Mutating a minibinder against a Lawsonia intracellularis protein

The target was a putative protein synthesis inhibitor from Lawsonia intracellularis.

Target sequence: MINAISAITPVRPIDPYPQNILTNECIYLCELPRDPSTNTIPETIEEQTQQVMKNIEASLAASGLGFHHVTKVSITLVNPSNYKLVKRIYDHFFLGYNPECRFHAASMLREHSQIEVEVVAVKTNDPM

Starting binder: GMSEEERERRREIIKKLFELLQKIVKKLKERNKGEEGKIEKIDEDVVEFLEEMIDFPPEMLFFLFFSLLKKFRKVGIMTEEEFEEFEKEIEELQ

The predicted pose of the binder on its target:
């Protein structure tokens, strides 16, 4: 007999951060650039940025949301010289939207990641 | 920026606060059921808290959380007794 509850709420075990909807109106996500198909982190910052943004997209979609619901983004880089490259890739995903975005630096990130991205998304956000 | 130790501590604080926040929000929405203005205020204040928290260091997170609870008390969403109970729970997390 299949457990119907597990079919309703697809679970994506990415890291120990709570990646849950905190109310029925908003969600907080923290994503690493781990490729879900290989469970590894790509080598280059370009690949990692693409992967972490895809991971965010997937997590938003699992909650019925999209990038247009995102109101705030925090991006942490190990190497600040990657700012322009990361921003260019990031902008491609948020084309047409302009959530508040802040960059931070860290000496290291989990699993030897070069980038980590946190987002807040709000279900009722309807950018004009 | 933050050291890895500070980032780890921040992640642990966030996990604890989110578990408590989910409990609080569920209780407050049930008690204020049918009062759409208060339900809407709960959601708005939680969103504001998340947006502030995302950029703050670990030592500020409990202060921000207390600020959220004080807002709930001020507008009558949370009772004084509930506030005192949750205040004690937060102090035990620190």
């Amino acid at each position: 007999m299949i457990n119907a509850i597990s079919a309703i709420t697809p679970v994506r075990p990415i890291d120990p951060y709570p990646q849950n909807i905190l109310t029925n109106e908003c969600i907080y996500l923290c994503e690493l650039p781990r490729d879900p198909s290989t469970n590894t982190i790509p080598e280059t910052i370009e690949e990692q940025t693409q992967q972490v943004m895809k991971n965010i997209e997937a997590s938003l979609a699992a909650s019925g949301l999209g990038f247009h619901h995102v109101t705030k983004v925090s991006i942490t880089l190990v190497n600040p010289s990657n700012y322009k490259l990361v921003k260019r890739i990031y902008d491609h995903f948020f084309l047409g939207y302009n959530p508040e975005c802040r960059f931070h630096a860290a000496s290291m990130l989990r699993e030897h990641s070069q980038i980590e991205v946190e987002v807040v998304a709000v279900k009722t956000n309807d950018p004009m | 920026g933050m050291s890895e130790e500070e980032r780890e501590r921040r992640r642990e604080i966030i996990k604890k606060l989110f578990e408590l926040l989910q409990k609080i929000v569920k209780k407050l929405k049930e008690r204020n059921k049918g009062e759409e203005g208060k339900i809407e205020k709960i959601d708005e204040d939680v969103v504001e808290f998340l947006e502030e928290m995302i950029d703050f260091p670990p030592e500020m997170l409990f202060f921000l959380f207390f600020s959220l609870l004080k807002k709930f008390r001020k507008v009558g969403i949370m009772t004084e007794e509930e506030f005192e109970e949750f205040e004690k729970e937060i102090e035990e997390l620190q």

Every structure and binding effect described here is a computational prediction, not a measurement.

The first mutant, G1S/K23Q, was expected to be a stronger binder than the starting design and became the parent sequence. At the binder's N-terminus, glycine had only grazed the target's A105, whereas serine rested against it. Binder position 23 had no lasting contact either way, so the serine is the more visible explanation, though neither mutation was tested alone.

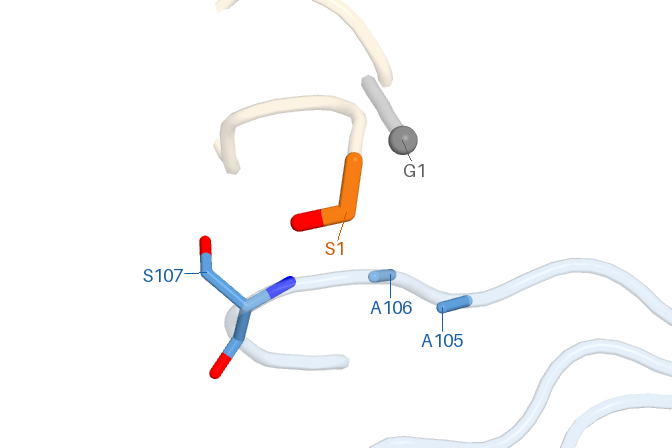
G1S near the target's A105, A106 and S107, with the old side chain in gray, the new one in orange and target residues in blue. Throughout, dashed lines are the polar contacts of just the one model drawn; a bond that most other predictions lack is treated as absent in the text.

F18Q/I54F was far inferior by the score, and the model could not place it reliably on the target. Both original residues had touched the target's Y28, and I54 also lay across its strand residues K72, S74 and E118 to V120. Glutamine may have been too polar for the first site, or phenylalanine too bulky for the second.

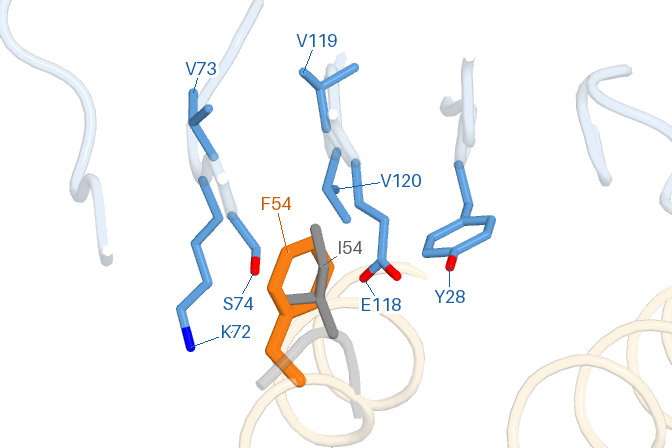
I54F with the target's Y28, K72, S74, E118 and V120.

E4A/F18W was expected to be a much weaker binder. Alanine lost the contact that E4 had made with the target's M108, and tryptophan only brushed the target's V11 and Y28. The whole binder shifted, perhaps because the larger ring did not fit.

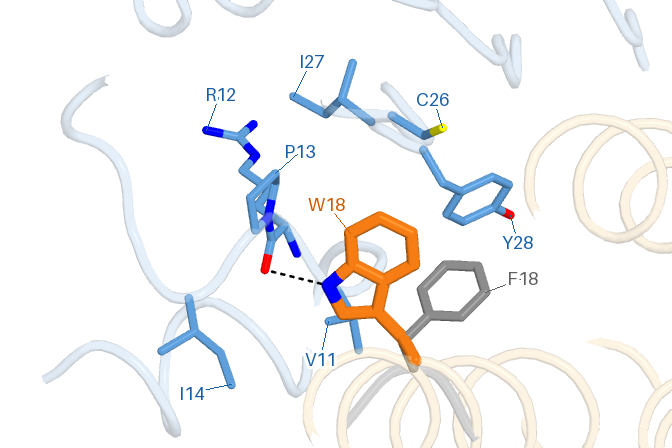
F18W near the target's V11 and Y28, with the old binder laid onto the new pose.

With E4P/D43N, the design fell far below the parent sequence by the score and had no dependable docking position. Proline replaced the residue touching the target's M108 and may have disturbed the first helix. Asparagine removed a negative charge beside the target's E25, which looks helpful on paper, but any benefit was hidden.

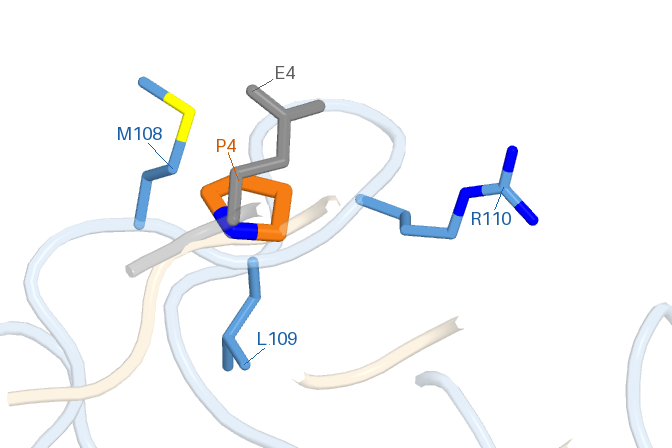
E4P beside the target's M108, L109 and R110, with the mutant laid onto the earlier pose.

R7K/E8M was also expected to bind much more weakly. R7 had lain against the target's T76 and L109 and formed a salt bridge with its E116. Lysine hydrogen-bonded to T76 and paired with both E116 and E118, but left L109, while binder position 8 stayed out of steady contact. The lost nonpolar contact may have mattered, though it hardly explains so large a drop.

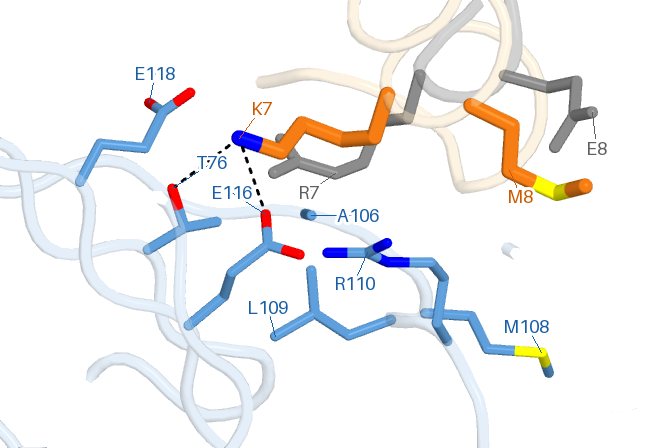
R7K and E8M with the target's T76, L109, R110, E116 and E118.

The score put M2R/R11Q far below the parent sequence. Arginine gave up M2's faint contacts with the target's A105 to S107. Glutamine kept R11's contact with the target's Y17 and hydrogen-bonded to its Y28, but no longer touched its R110. Relieving the like-charge pairing of those arginines was not enough to carry this mutant.

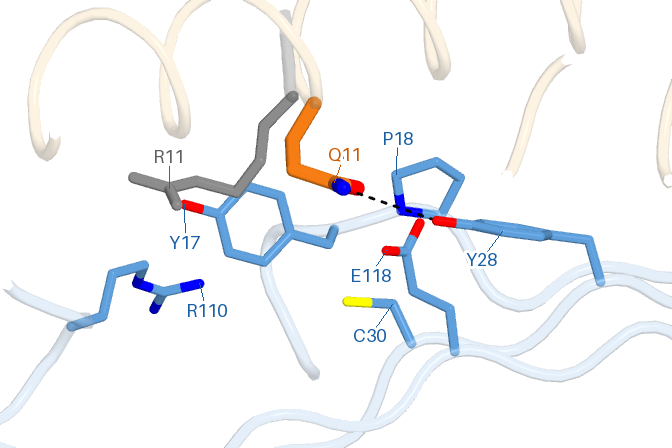
R11Q among the target's Y17, Y28 and R110.

S3Y/M53F came out far inferior by the score, with no trustworthy placement. S3 had skimmed the target's S107, and M53 had leaned on its Y28. Either aromatic ring could have crowded a site that accommodated a smaller or more flexible side chain.

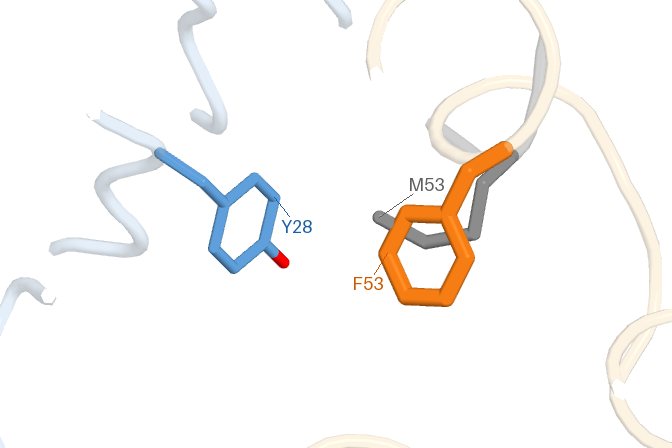
M53F next to the target's Y28.

R7H/R11K was expected to be a weaker binder. Histidine kept the target's L109, but lost T76 and traded the salt bridge with E116 for a hydrogen bond. Lysine paired with the target's E116 and E118 while leaving Y17 and R110. The new charge pairs apparently did not replace what the long arginines had covered.

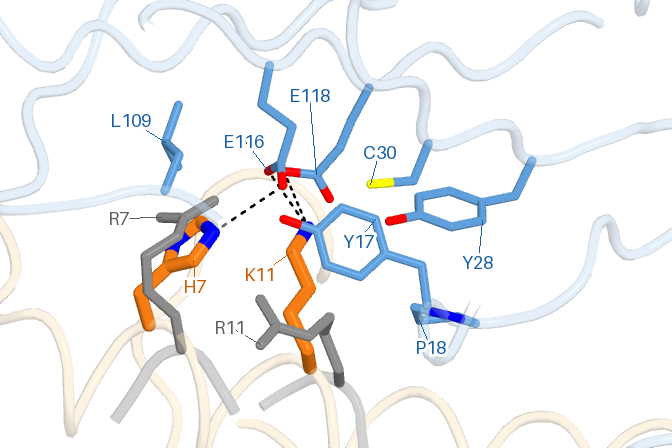
R7H and R11K with the target's Y17, L109, E116 and E118.

K15Y/E51F proved inferior by the score. Tyrosine kept K15's contact with the target's P18 and added its R12. Phenylalanine retained the backbone hydrogen bond to the target's K72 and lay against K72 and E100, but lost E51's hydrogen bond to T71 and contact with V120. A ring may be poorly suited to those charged neighbors.

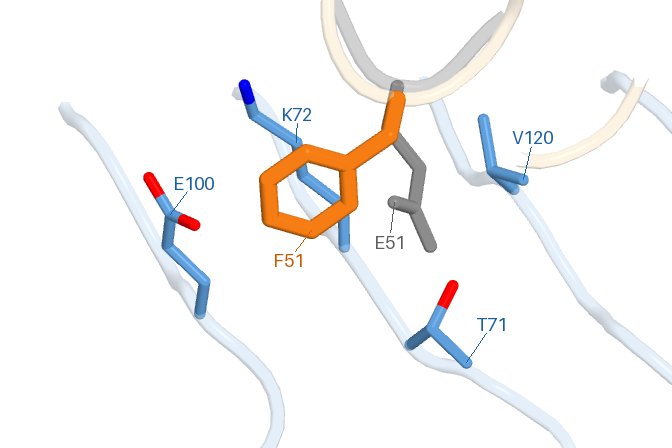
E51F among the target's T71, K72, E100 and V120.

For S1H/R10Q, the expectation was a much weaker binder. Histidine lost the serine's contact with the target's A105, and glutamine gave up R10's salt bridge to the target's E118. The binder shifted, and its R7 and R11 came away from the target's L109 and R110, suggesting that at least one of the replaced residues had helped hold the first helix in place.

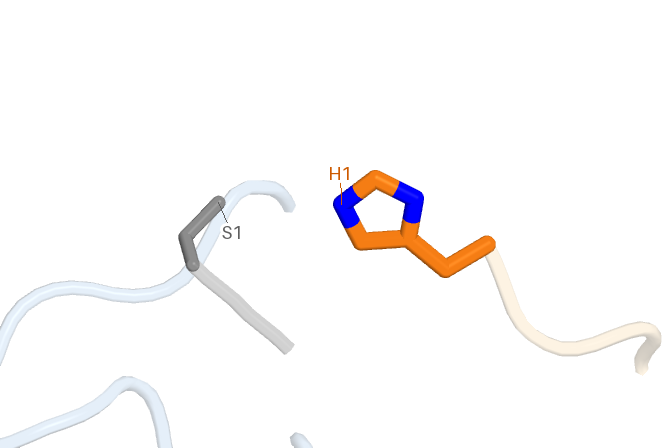
S1H, with the old binder laid onto the new pose and no target residue close enough to draw.

E4Y/F18L was superior by the score and became the parent sequence. Where glutamate had touched only the target's M108, tyrosine spread along M108, L109 and R110, a loop whose long side chains offer a ring plenty of surface. Leucine kept the contact with the target's Y28 using less bulk, and the binder's E8 now reached the target's R110. The broader loop contact is a plausible cause, but the mutations share the credit.

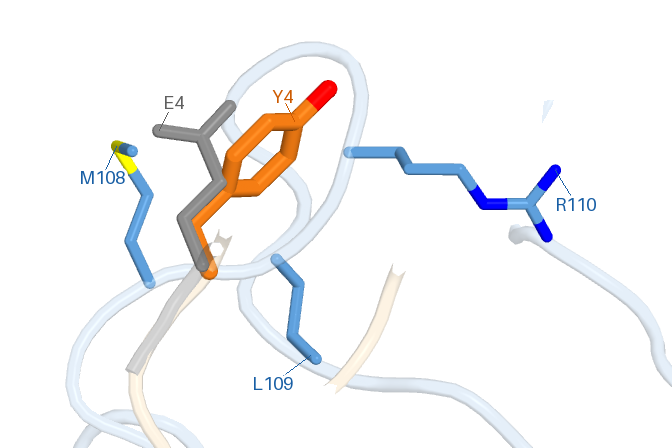
E4Y against the target's M108, L109 and R110.

K15F/I54R was expected to be a far weaker binder, and its position on the target was uncertain. K15 had touched the target's P16 and P18. Arginine put a long, charged side chain where I54 had nestled beside the target's K72, so crowding and repulsion are both possible reasons.

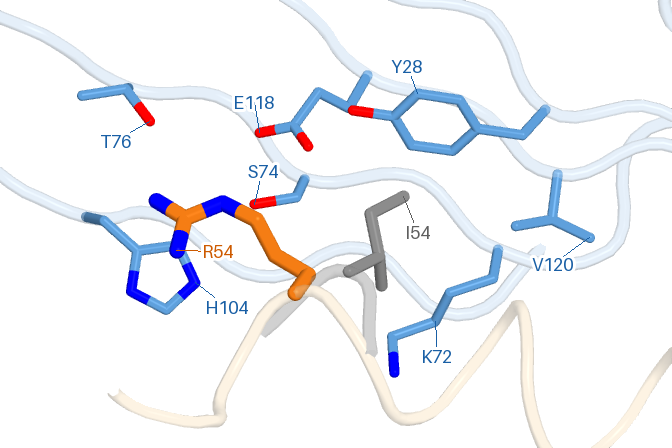
I54R among the target's Y28, K72, S74 and E118, with the mutant laid onto the earlier pose.

By the score, E8D/V25F was inferior to the parent sequence. E8 had formed a salt bridge with the target's R110, which aspartate, one carbon shorter, did not keep. Phenylalanine reached the target's T23 where valine had made no steady contact, but this apparently did not compensate.

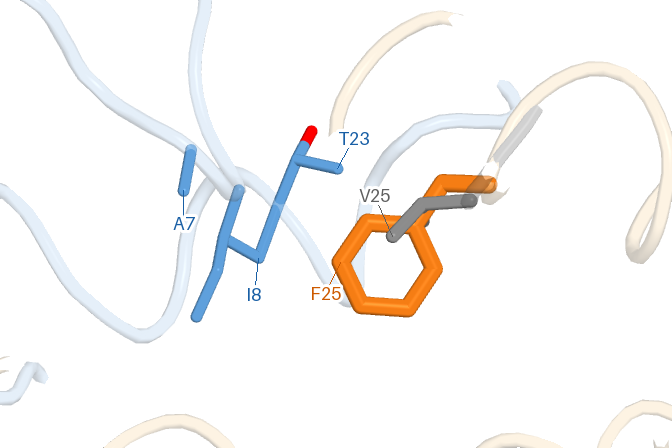
V25F near the target's T23, with the old binder laid onto the new pose.

A weaker binder was expected from R11K/L50I. Lysine stayed on the target's Y17 and paired with its E116, but neither it nor the binder's E8 touched the target's R110. Isoleucine kept L50's contacts with the target's C26 and V120 and added L22. Losing R110 may have outweighed these gains, though isoleucine is also less favorable in a helix.

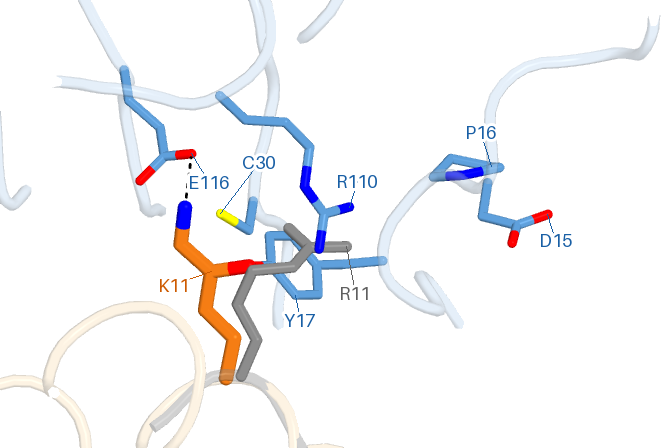
R11K with the target's Y17, R110 and E116.

R11E/E51V was far inferior by the score and could not be docked with confidence. Glutamate might have complemented the target's R110, but it also brought negative charge near the target's E116 and E118. Valine lacked the polar tip to hydrogen-bond with the target's T71 as E51 had.

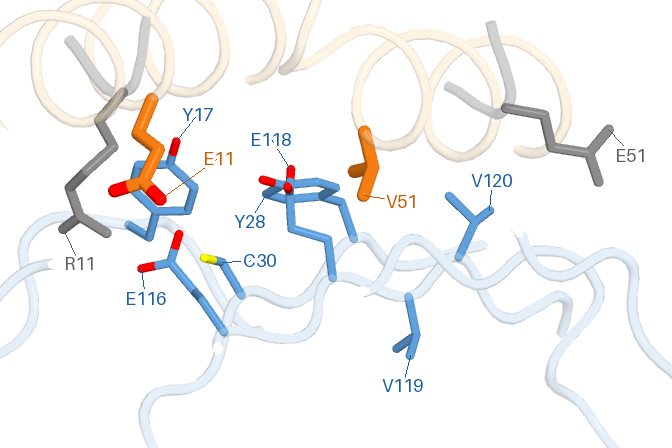
R11E and E51V with the target's Y17, E116, E118 and V120, the mutant laid onto the earlier pose.

R7K/E51G was expected to bind more weakly. This time lysine kept the target's T76 and L109 while pairing with E116 and E118. Glycine preserved only the backbone hydrogen bond to the target's K72, losing the side-chain contacts with T71, K72 and V120. That loss is the likelier cause, although lysine at position 7 had appeared in an inferior mutant before.

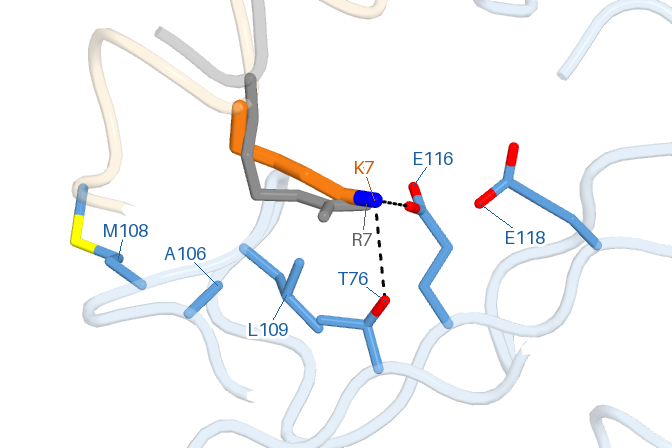
R7K with the target's T76, L109, E116 and E118.

I54L/E92A was expected to be a stronger binder and became the parent sequence. Leucine kept isoleucine's contacts with the target's K72, S74 and E118, and touched Y28 and V120 in place of V119. Branching farther from the backbone may have fitted this patch better at the same size. Binder position 92 made no steady target contact, though alanine could have helped its own helix.

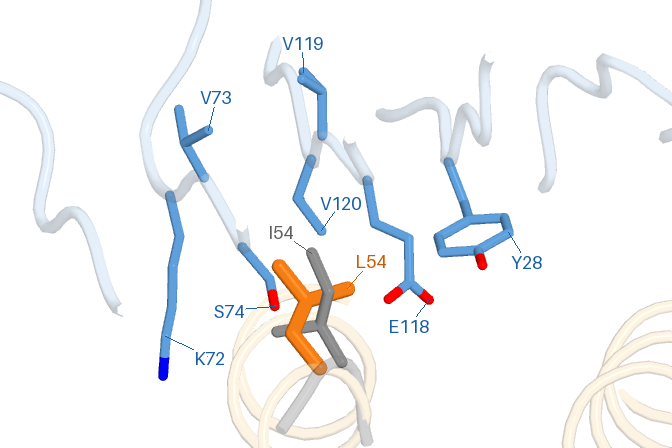
I54L among the target's Y28, K72, S74, E118 and V120.

E8L/D43L was far inferior by the score, with no reliable bound arrangement. Leucines replaced the acids lying against the target's R110 and E25, and nonpolar side chains may suit those charged sites poorly. As with D43N, removing the like charge beside E25 brought no visible benefit.

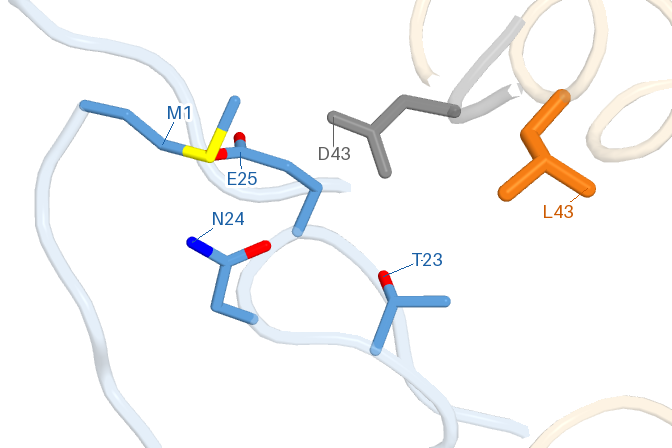
D43L near the target's T23, N24 and E25, with the mutant laid onto the earlier pose.

The best design overall carried G1S/E4Y/F18L/K23Q/I54L/E92A. It was expected to be a much stronger binder than the starting design, and its interface was modelled with confidence.

Final binder: SMSYEERERRREIIKKLLELLQQIVKKLKERNKGEEGKIEKIDEDVVEFLEEMLDFPPEMLFFLFFSLLKKFRKVGIMTEEEFEEFEKEIEALQ

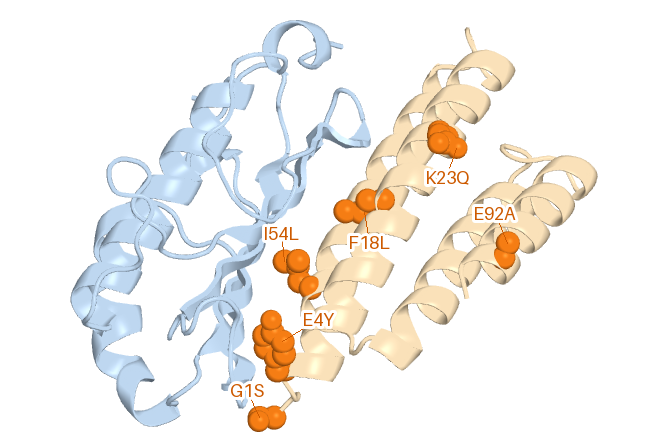
The final complex, with the target in pale blue, the binder in pale orange and the side chains that differ from the start as orange spheres.

The predictions favor moderately sized nonpolar side chains over the target's strands. The binder's I14, L18, M53 and L54 gathered around the target's Y28, while its V47 and L50 covered the target's C26, with V122 and V120 alongside. Leucine suited binder positions 18 and 54, whereas mutants with glutamine or tryptophan at 18, phenylalanine at 53, or phenylalanine or arginine at 54 all fared much worse.

Along the target's A105 to R110, the predictions favor serine at binder position 1, tyrosine at 4 and a full-length glutamate at 8. They favor arginines at 7, 10 and 11, facing the target's E116 and E118, with R7 and R11 also covering its L109 and Y17. On the second helix, the binder's E51 hydrogen-bonded to the target's T71 and K72, and every mutant replacing it was inferior. D55, never mutated, paired with the target's K72 and R102.

The predictions argue against shortening those charged side chains, putting proline in the first helix, or removing a like charge, as at binder positions 11 and 43, merely because it looks unfavorable. Since all mutations came in pairs, each single-position preference remains an inference.